The surface this binder covers is mostly helical: two helices of the target, with their neighbouring loops, present a patch of nonpolar side chains bordered by charged ones. The target is a putative SAM-dependent methyltransferase from Geobacter, and the binder is a 73-residue minibinder.

Target sequence: MIPIVDSRIGAYLDGLLPEADPVVAAMEQIARERNIPIVDRQTGRLLYLLARIKQPQLVVVPGDGLGCASWWFARAISISSRVVMIDPDRDNVEHARRMLHDNGLIDRVELQVGDPLGIAAGQRDIDILFMDCDVFNGADVLERMNRCLAKNALLIAVNALRRGSVAESHEDPETAALREFNHHLSRRRDFFTTIVPVGNGVLLGYRLS

Starting design: GVTEKEMQEILKELLRKAKEAEEEKSLEKTRAVIKEYKEKAGEKDERFGRTVEIFGDWEEWQHEKLLEKEAAQ

The two are predicted to dock like this:
Amino acid sequence: MIPIVDSRIGAYLDGLLPEADPVVAAMEQIARERNIPIVDRQTGRLLYLLARIKQPQLVVVPGDGLGCASWWFARAISISSRVVMIDPDRDNVEHARRMLHDNGLIDRVELQVGDPLGIAAGQRDIDILFMDCDVFNGADVLERMNRCLAKNALLIAVNALRRGSVAESHEDPETAALREFNHHLSRRRDFFTTIVPVGNGVLLGYRLS
Amino acid sequence: GVTEKEMQEILKELLRKAKEAEEEKSLEKTRAVIKEYKEKAGEKDERFGRTVEIFGDWEEWQHEKLLEKEAAQ
Repeated sequence: MIPIVDSRIGAYLDGLLPEADPVVAAMEQIARERNIPIVDRQTGRLLYLLARIKQPQLVVVPGDGLGCASWWFARAISISSRVVMIDPDRDNVEHARRMLHDNGLIDRVELQVGDPLGIAAGQRDIDILFMDCDVFNGADVLERMNRCLAKNALLIAVNALRRGSVAESHEDPETAALREFNHHLSRRRDFFTTIVPVGNGVLLGYRLS
Repeated sequence: GVTEKEMQEILKELLRKAKEAEEEKSLEKTRAVIKEYKEKAGEKDERFGRTVEIFGDWEEWQHEKLLEKEAAQ
């Protein structure tokens, strides 16, 4: 695996992080012990910042697991806006519900148990669509979701660099599919796309139309 | 305060003890372990005490669900 950034730069950036929010710290430990995917703090802070800049009315978060990405978004949006968090595991959704309620954020988060992309595709005028490249095929998400996006929507795809494997000679199908997706999206004229080396890579696709 | 590595190790030990209580099917023991760690953590660092509380609530809930599944069988 190729490091996304030089380890010394990574350590410097980690040293600038504020003291962890107890909710984030607890979710990180649960994820560690249960081997559940979770966005890292550097990525989570970027999600927060992007949402504060974008000021979305609707954020859709398919397959969020413990609800970590949804939590970062919920902290960033106004009470008049909504995060739709979808996960197939009822226990994950119930945990996220309790966590959001106990922290005063449940009033802006809609929680649903079910097929993440199926339910997400039922939404309209999505201002931010979150996706995890380790969970979903990007081409499939784009095919199913593009018509659900608002004009000027922001696509945020985490794990877009797959721990550096996209730059190696690995031929596994998942890395190959991700390279193809990254290449395809970078060539579309209806998205302005950039990939930033935060966490395991974050693809930002701004819909121009 | 408490470093991130110290926190991770303490929470791992809490989990180990909570799993022992799970094996004994004693929700009371799970709650007692969580309370002990929360109190000790809170005396040392208020934010760490809150982290232990949130982590412990998750572990207690998992134990409750396991007992519910077993009772339904």

Every effect reported here rests on a computed assessment of a predicted interface, so neither structures nor outcomes are measured. Each round mutates the best binder so far, the incumbent.

Does Trp61Arg, in helix 3, make the starting design a weaker binder?

Result: Yes, it is predicted to be much weaker. Trp61 lies against the target's Asp91, Glu94 and Arg98, whereas the arginine variant cannot be placed reliably. The starting pose may depend on that broad ring.

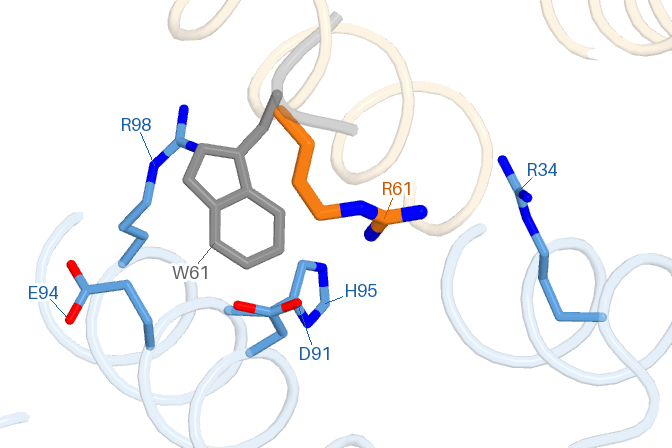
Trp61Arg overlaid on the earlier pose near target Asp91, Glu94 and Arg98, with the old side chain gray, the new one orange and target residues blue. Dashes in these pictures mark polar contacts in a single prediction; a bond that most other predictions lack is treated as absent in the text.

What would you expect Gln8Glu, in helix 1, to do to binding?

Result: Probably weaken it greatly, by the prediction. Gln8 makes a backbone hydrogen bond to target Gln29 and rests against Arg32. The variant has no dependable pose, and those contacts do not explain why an acid costs so much.

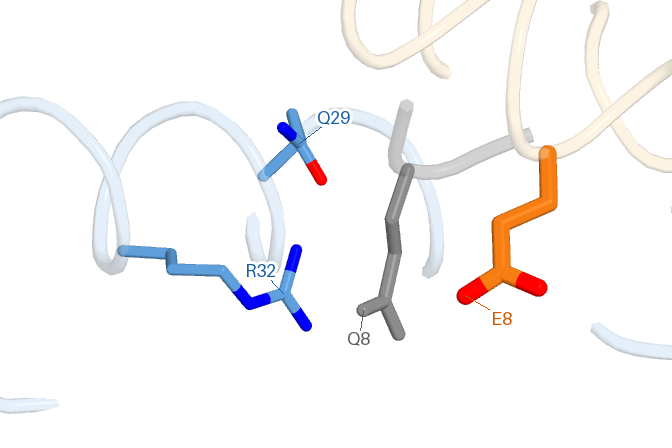
Gln8Glu on the earlier pose, beside target Gln29 and Arg32.

What is the impact of Met7Leu on binding strength?

Result: Predicted strength falls sharply. Met7 touches the target's Ala25, and with leucine the docking becomes uncertain. Both are nonpolar, so shape may be what matters: leucine is shorter and branched.

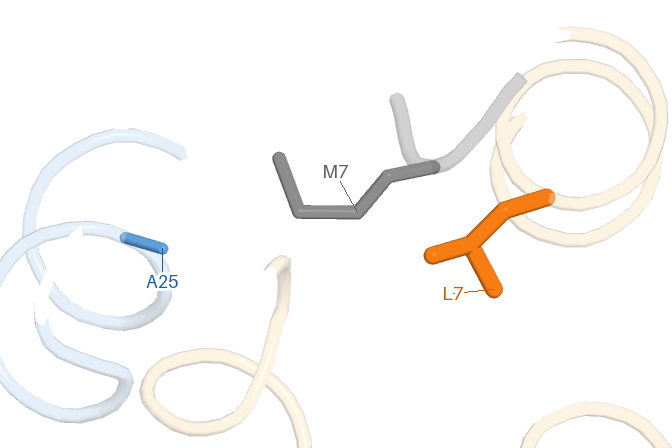
Met7Leu on the earlier pose, beside target Ala25.

Might Gln62Lys, in helix 3, weaken the binder?

Result: Not weaker; much stronger, in fact, as modelled, and this becomes the incumbent. Gln62 only grazes target Arg34, while lysine forms a salt bridge with target Asp89 and a hydrogen bond to Asn92. The pose shifts: binder Gln8 loses its earlier contacts, and binder Lys19 escapes the like charge of target Arg34. Binder Glu4, Met7 and Leu11 gain contacts with target Ala20, Pro22 and Ala26, respectively. The new charge pair plausibly anchors a better overall fit.

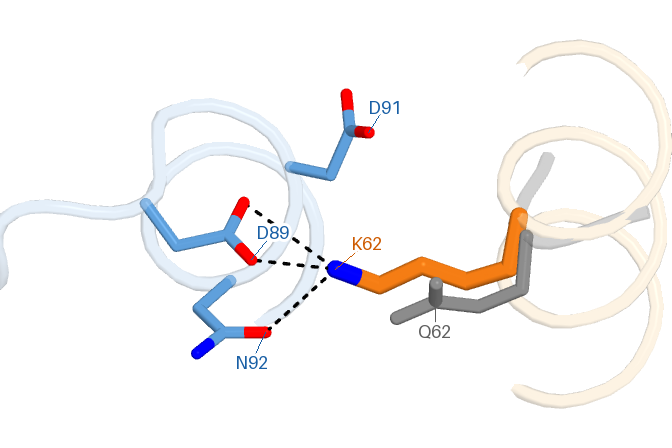
Gln62Lys with the old binder laid onto the new pose, near target Asp89, Asp91 and Asn92.

What, if anything, should Met7Tyr do to this incumbent?

Result: It is expected to weaken binding greatly. Met7 now lies against target Pro22 and Ala25, and the tyrosine variant finds no convincing pose. Taken with leucine, this suggests that the spot suits a slender, flexible chain.

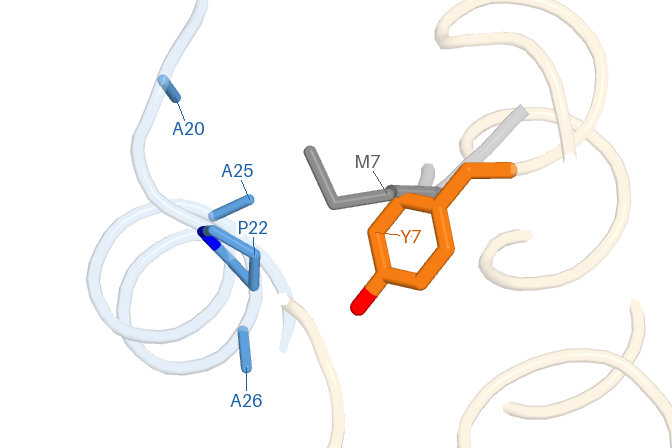
Met7Tyr on the earlier pose, near target Pro22 and Ala25.

How do Leu15Glu, Thr51Asn and Lys62His together affect binding?

Result: Computed strength drops steeply, and no reliable pose remains. In the incumbent, Leu15 contacts target Gln29, Ile30, Glu33 and Arg34, Thr51 touches target Pro22, and Lys62 pairs with target Asp89. An acid near Glu33, a more polar group near Pro22 and a mostly neutral histidine could each hurt, but their effects cannot be separated.

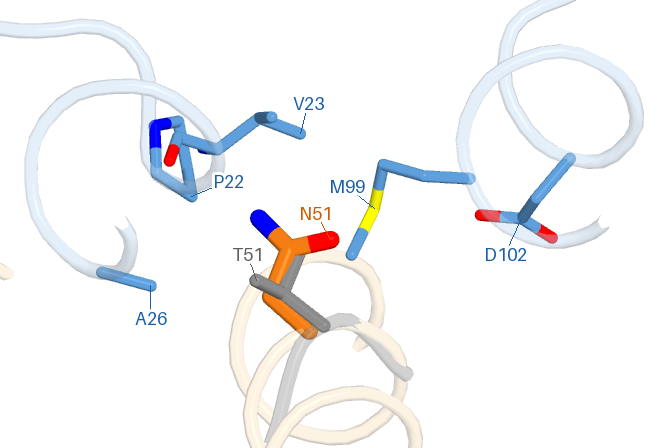
Thr51Asn on the earlier pose, near target Pro22, Val23 and Met99.

Is the binder weaker with Thr51Ile alone?

Result: Yes, far weaker in the prediction, with an uncertain placement. Isoleucine might seem a natural partner for the target's Pro22, which Thr51 touches. Perhaps room is tight or the hydroxyl matters; the contacts do not settle it.

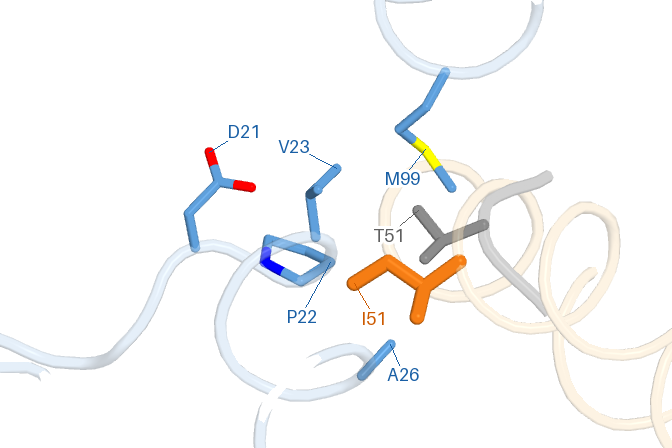
Thr51Ile on the earlier pose, near target Pro22, Ala26 and Met99.

What would you expect from Arg50Lys, in helix 3?

Result: Probably much weaker binding, as computed. Arg50 both touches target Asp102 and forms a salt bridge with it. Lysine keeps the touch without the bridge, and binder Lys62 also loses its bridge to target Asp89. Arginine's reach and forked head apparently supply something that charge alone does not.

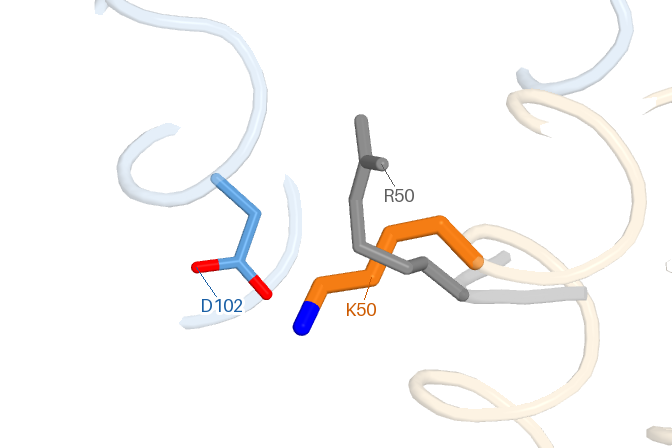
Arg50Lys beside target Asp102.

What is the combined impact of Gln8Arg, Leu15Glu and Phe55Ile?

Result: Modelled binding strength decreases greatly. Gln8 only brushes target Gln29, and Arg8 finds no lasting partner. Glu15 sits against the like charge of target Glu33. Phe55 spans target Ala26, Met27, Ile30, His95 and Met99, whereas isoleucine reaches only Ala26 and Gln29. The pose shifts, and binder Glu4 loses its bridge to target Arg41. Repulsion and lost packing may both contribute, though no mutation is isolated.

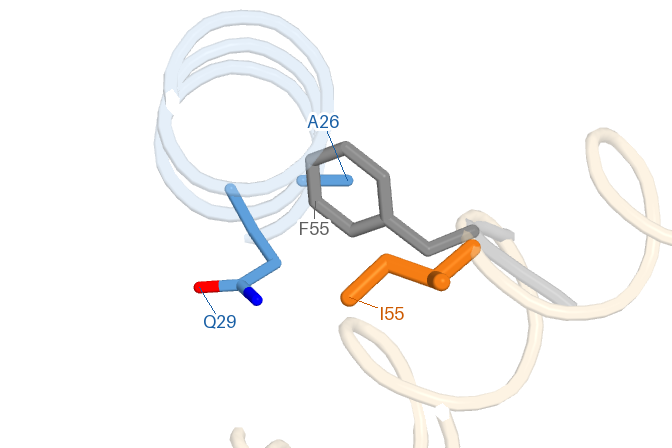
Phe55Ile with the old binder laid onto the new pose, near target Ala26 and Gln29.

Does Phe55Ser by itself make a weaker binder?

Result: Yes, a far weaker one is predicted, with no trustworthy pose. The phenylalanine ring lies across both target helices, and small, polar serine presumably leaves that largely nonpolar space unfilled.

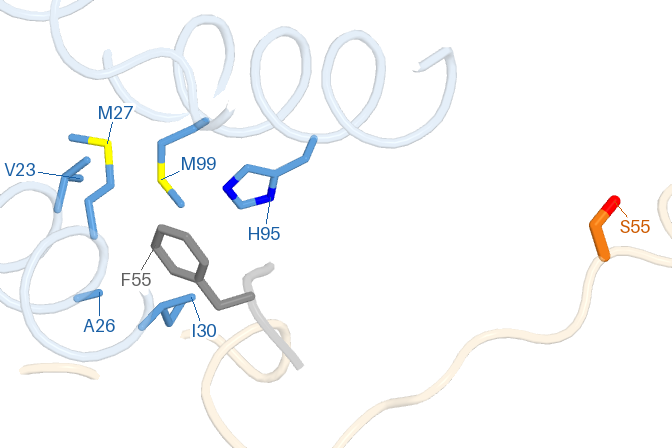
Phe55Ser on the earlier pose, among target Ala26, Met27, Ile30, His95 and Met99.

What do you suppose Glu4Arg, early in helix 1, does to binding?

Result: The prediction is a large weakening. Glu4 makes backbone-mediated hydrogen bonds with target Glu19 and Ala20 and a salt bridge with Arg41, despite the nearby negative Glu28. The variant cannot be docked with confidence, possibly because it turns attraction to Arg41 into repulsion.

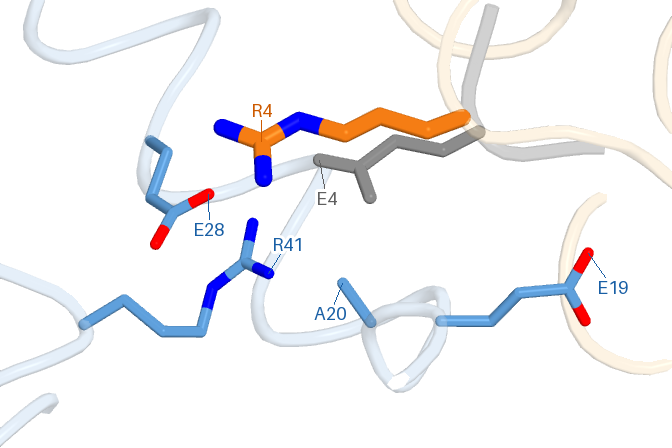
Glu4Arg near target Glu19, Ala20, Glu28 and Arg41.

How does Glu4Tyr affect binding strength?

Result: Predicted strength decreases, though less than with arginine. Tyrosine keeps the backbone bond to target Glu19, hydrogen-bonds to Glu28 and lies against Ala20, Ala25 and Arg41. The salt bridge is gone, however, and binder Phe55 loses contact with target Ala26, Met27 and His95. The new contacts seem not to repay those losses.

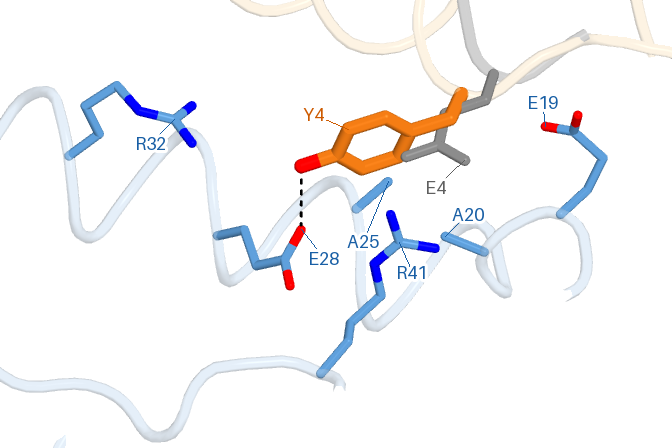
Glu4Tyr near target Glu19, Ala25, Glu28 and Arg41.

Would Arg47Tyr, in helix 3, weaken the binder?

Result: Yes, it is modelled as weaker. Arg47 forms a salt bridge with target Asp21 and a hydrogen bond to Asn103. Tyrosine hydrogen-bonds to both and touches Pro22, but carries no charge, and binder Arg50 parts from target Asp102. The lost charge pairs are a likely cause.

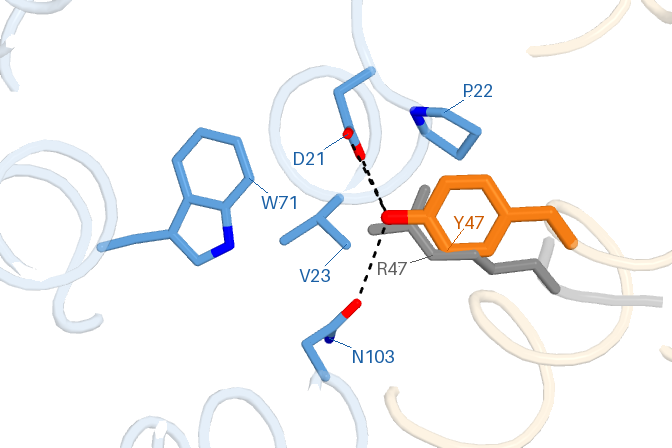
Arg47Tyr near target Asp21, Pro22 and Asn103.

What would you expect of Trp61Arg on the present incumbent?

Result: Probably stronger binding, by the prediction, and it joins Gln62Lys in a new incumbent. Here Trp61 touches only target Glu94, while arginine forms a salt bridge with target Asp91, although binder Ile54 and Phe55 lose contact with target Met99. The same mutation fares badly in the first round, so its value depends on Lys62, perhaps through the shifted pose.

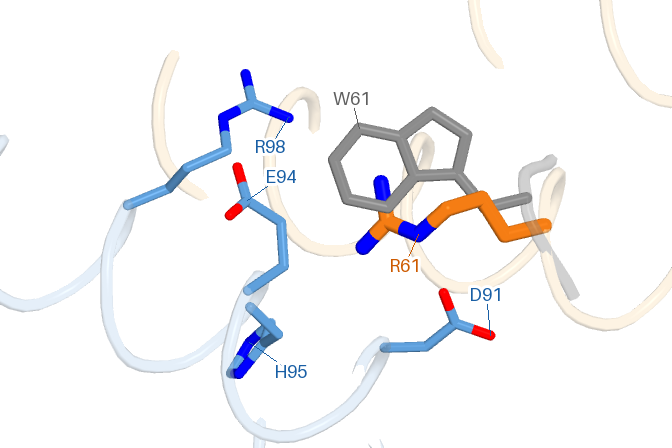
Trp61Arg near target Asp91, Glu94, His95 and Arg98.

What impact do Leu14Phe, Arg47Lys and Glu59Leu have together?

Result: Computed binding strength increases, and all three are carried forward. Position 14 has no persistent target contact before or after. Lys47 keeps the links to target Asp21 and Asn103 and adds contact with Pro22. Leu59 trades a salt bridge with target Arg34 for nonpolar contact with Ile30, and binder Phe55 regains target Met99. Better coverage of the nonpolar patch may explain the gain, but the credit belongs to the set.

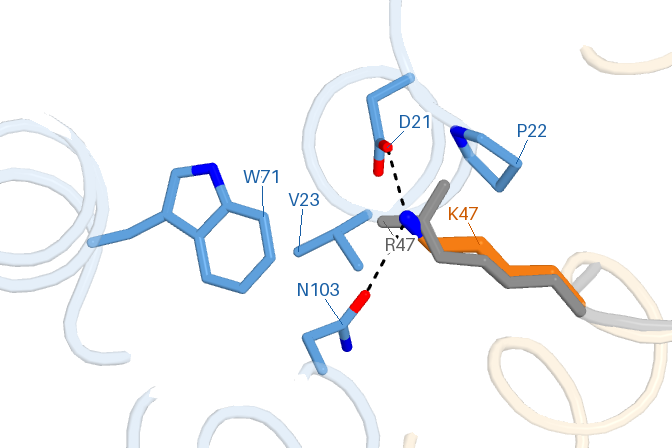
Arg47Lys near target Asp21, Pro22 and Asn103.

Do Glu4Met, Leu11Ile and Trp58Thr make a weaker binder?

Result: Yes, far weaker as predicted, and the incumbent stays. Met4 touches only target Ala25, giving up the bridge to Arg41. Position 11 exchanges target Ala25 for Ile30. Trp58 reaches target Ile30, Ile36, Leu66, Asp91 and His95 and hydrogen-bonds to Asn92, whereas threonine merely skims Asp91 and His95. Losing either the ring or the acid could be costly, and this round cannot apportion the blame.

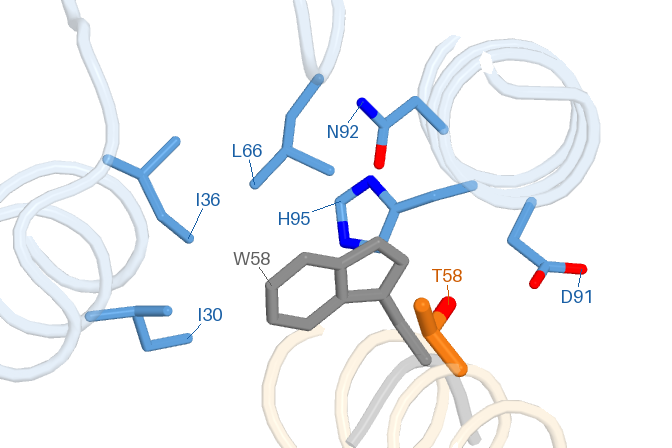
Trp58Thr among target Ile30, Ile36, Leu66, Asp91, Asn92 and His95.

The best design overall carries Leu14Phe, Arg47Lys, Glu59Leu, Trp61Arg and Gln62Lys. It is predicted to bind far better than the start, with a confidently modelled interface.

Final design: GVTEKEMQEILKEFLRKAKEAEEEKSLEKTRAVIKEYKEKAGEKDEKFGRTVEIFGDWLERKHEKLLEKEAAQ

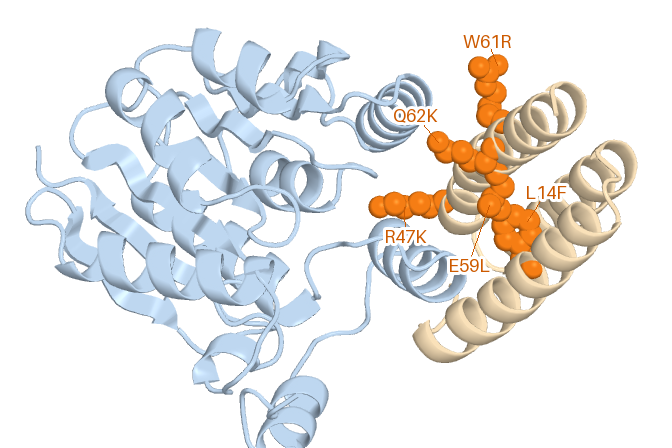
The final complex, with the target pale blue, the binder pale orange and side chains that differ from the start as orange spheres.

So what does this target want from a binder? The predictions favor large aromatics in the middle: binder Phe55 and Trp58 over the surface around target Ile30 and His95, flanked by nonpolar Leu11, Leu15 and Leu59. Of these, only Phe55 is tested alone. Near target Pro22, they favor the binder's flexible Met7 and small Thr51.

Around the rim, they favor complementary charges. Binder Lys47, Arg50, Arg61 and Lys62 meet target Asp21, Asp102, Asp91 and Asp89, respectively, and binder Glu4 meets target Arg41. Either lysine or arginine makes the bridge at position 47, but position 50 prefers arginine.

The predictions argue against shrinking the central aromatics, removing those rim charges, or placing an acid beside target Glu33, though that acid is seen only alongside other mutations. They also caution against assuming that a conservative swap is harmless, or that a mutation rejected in one pose will lose in another.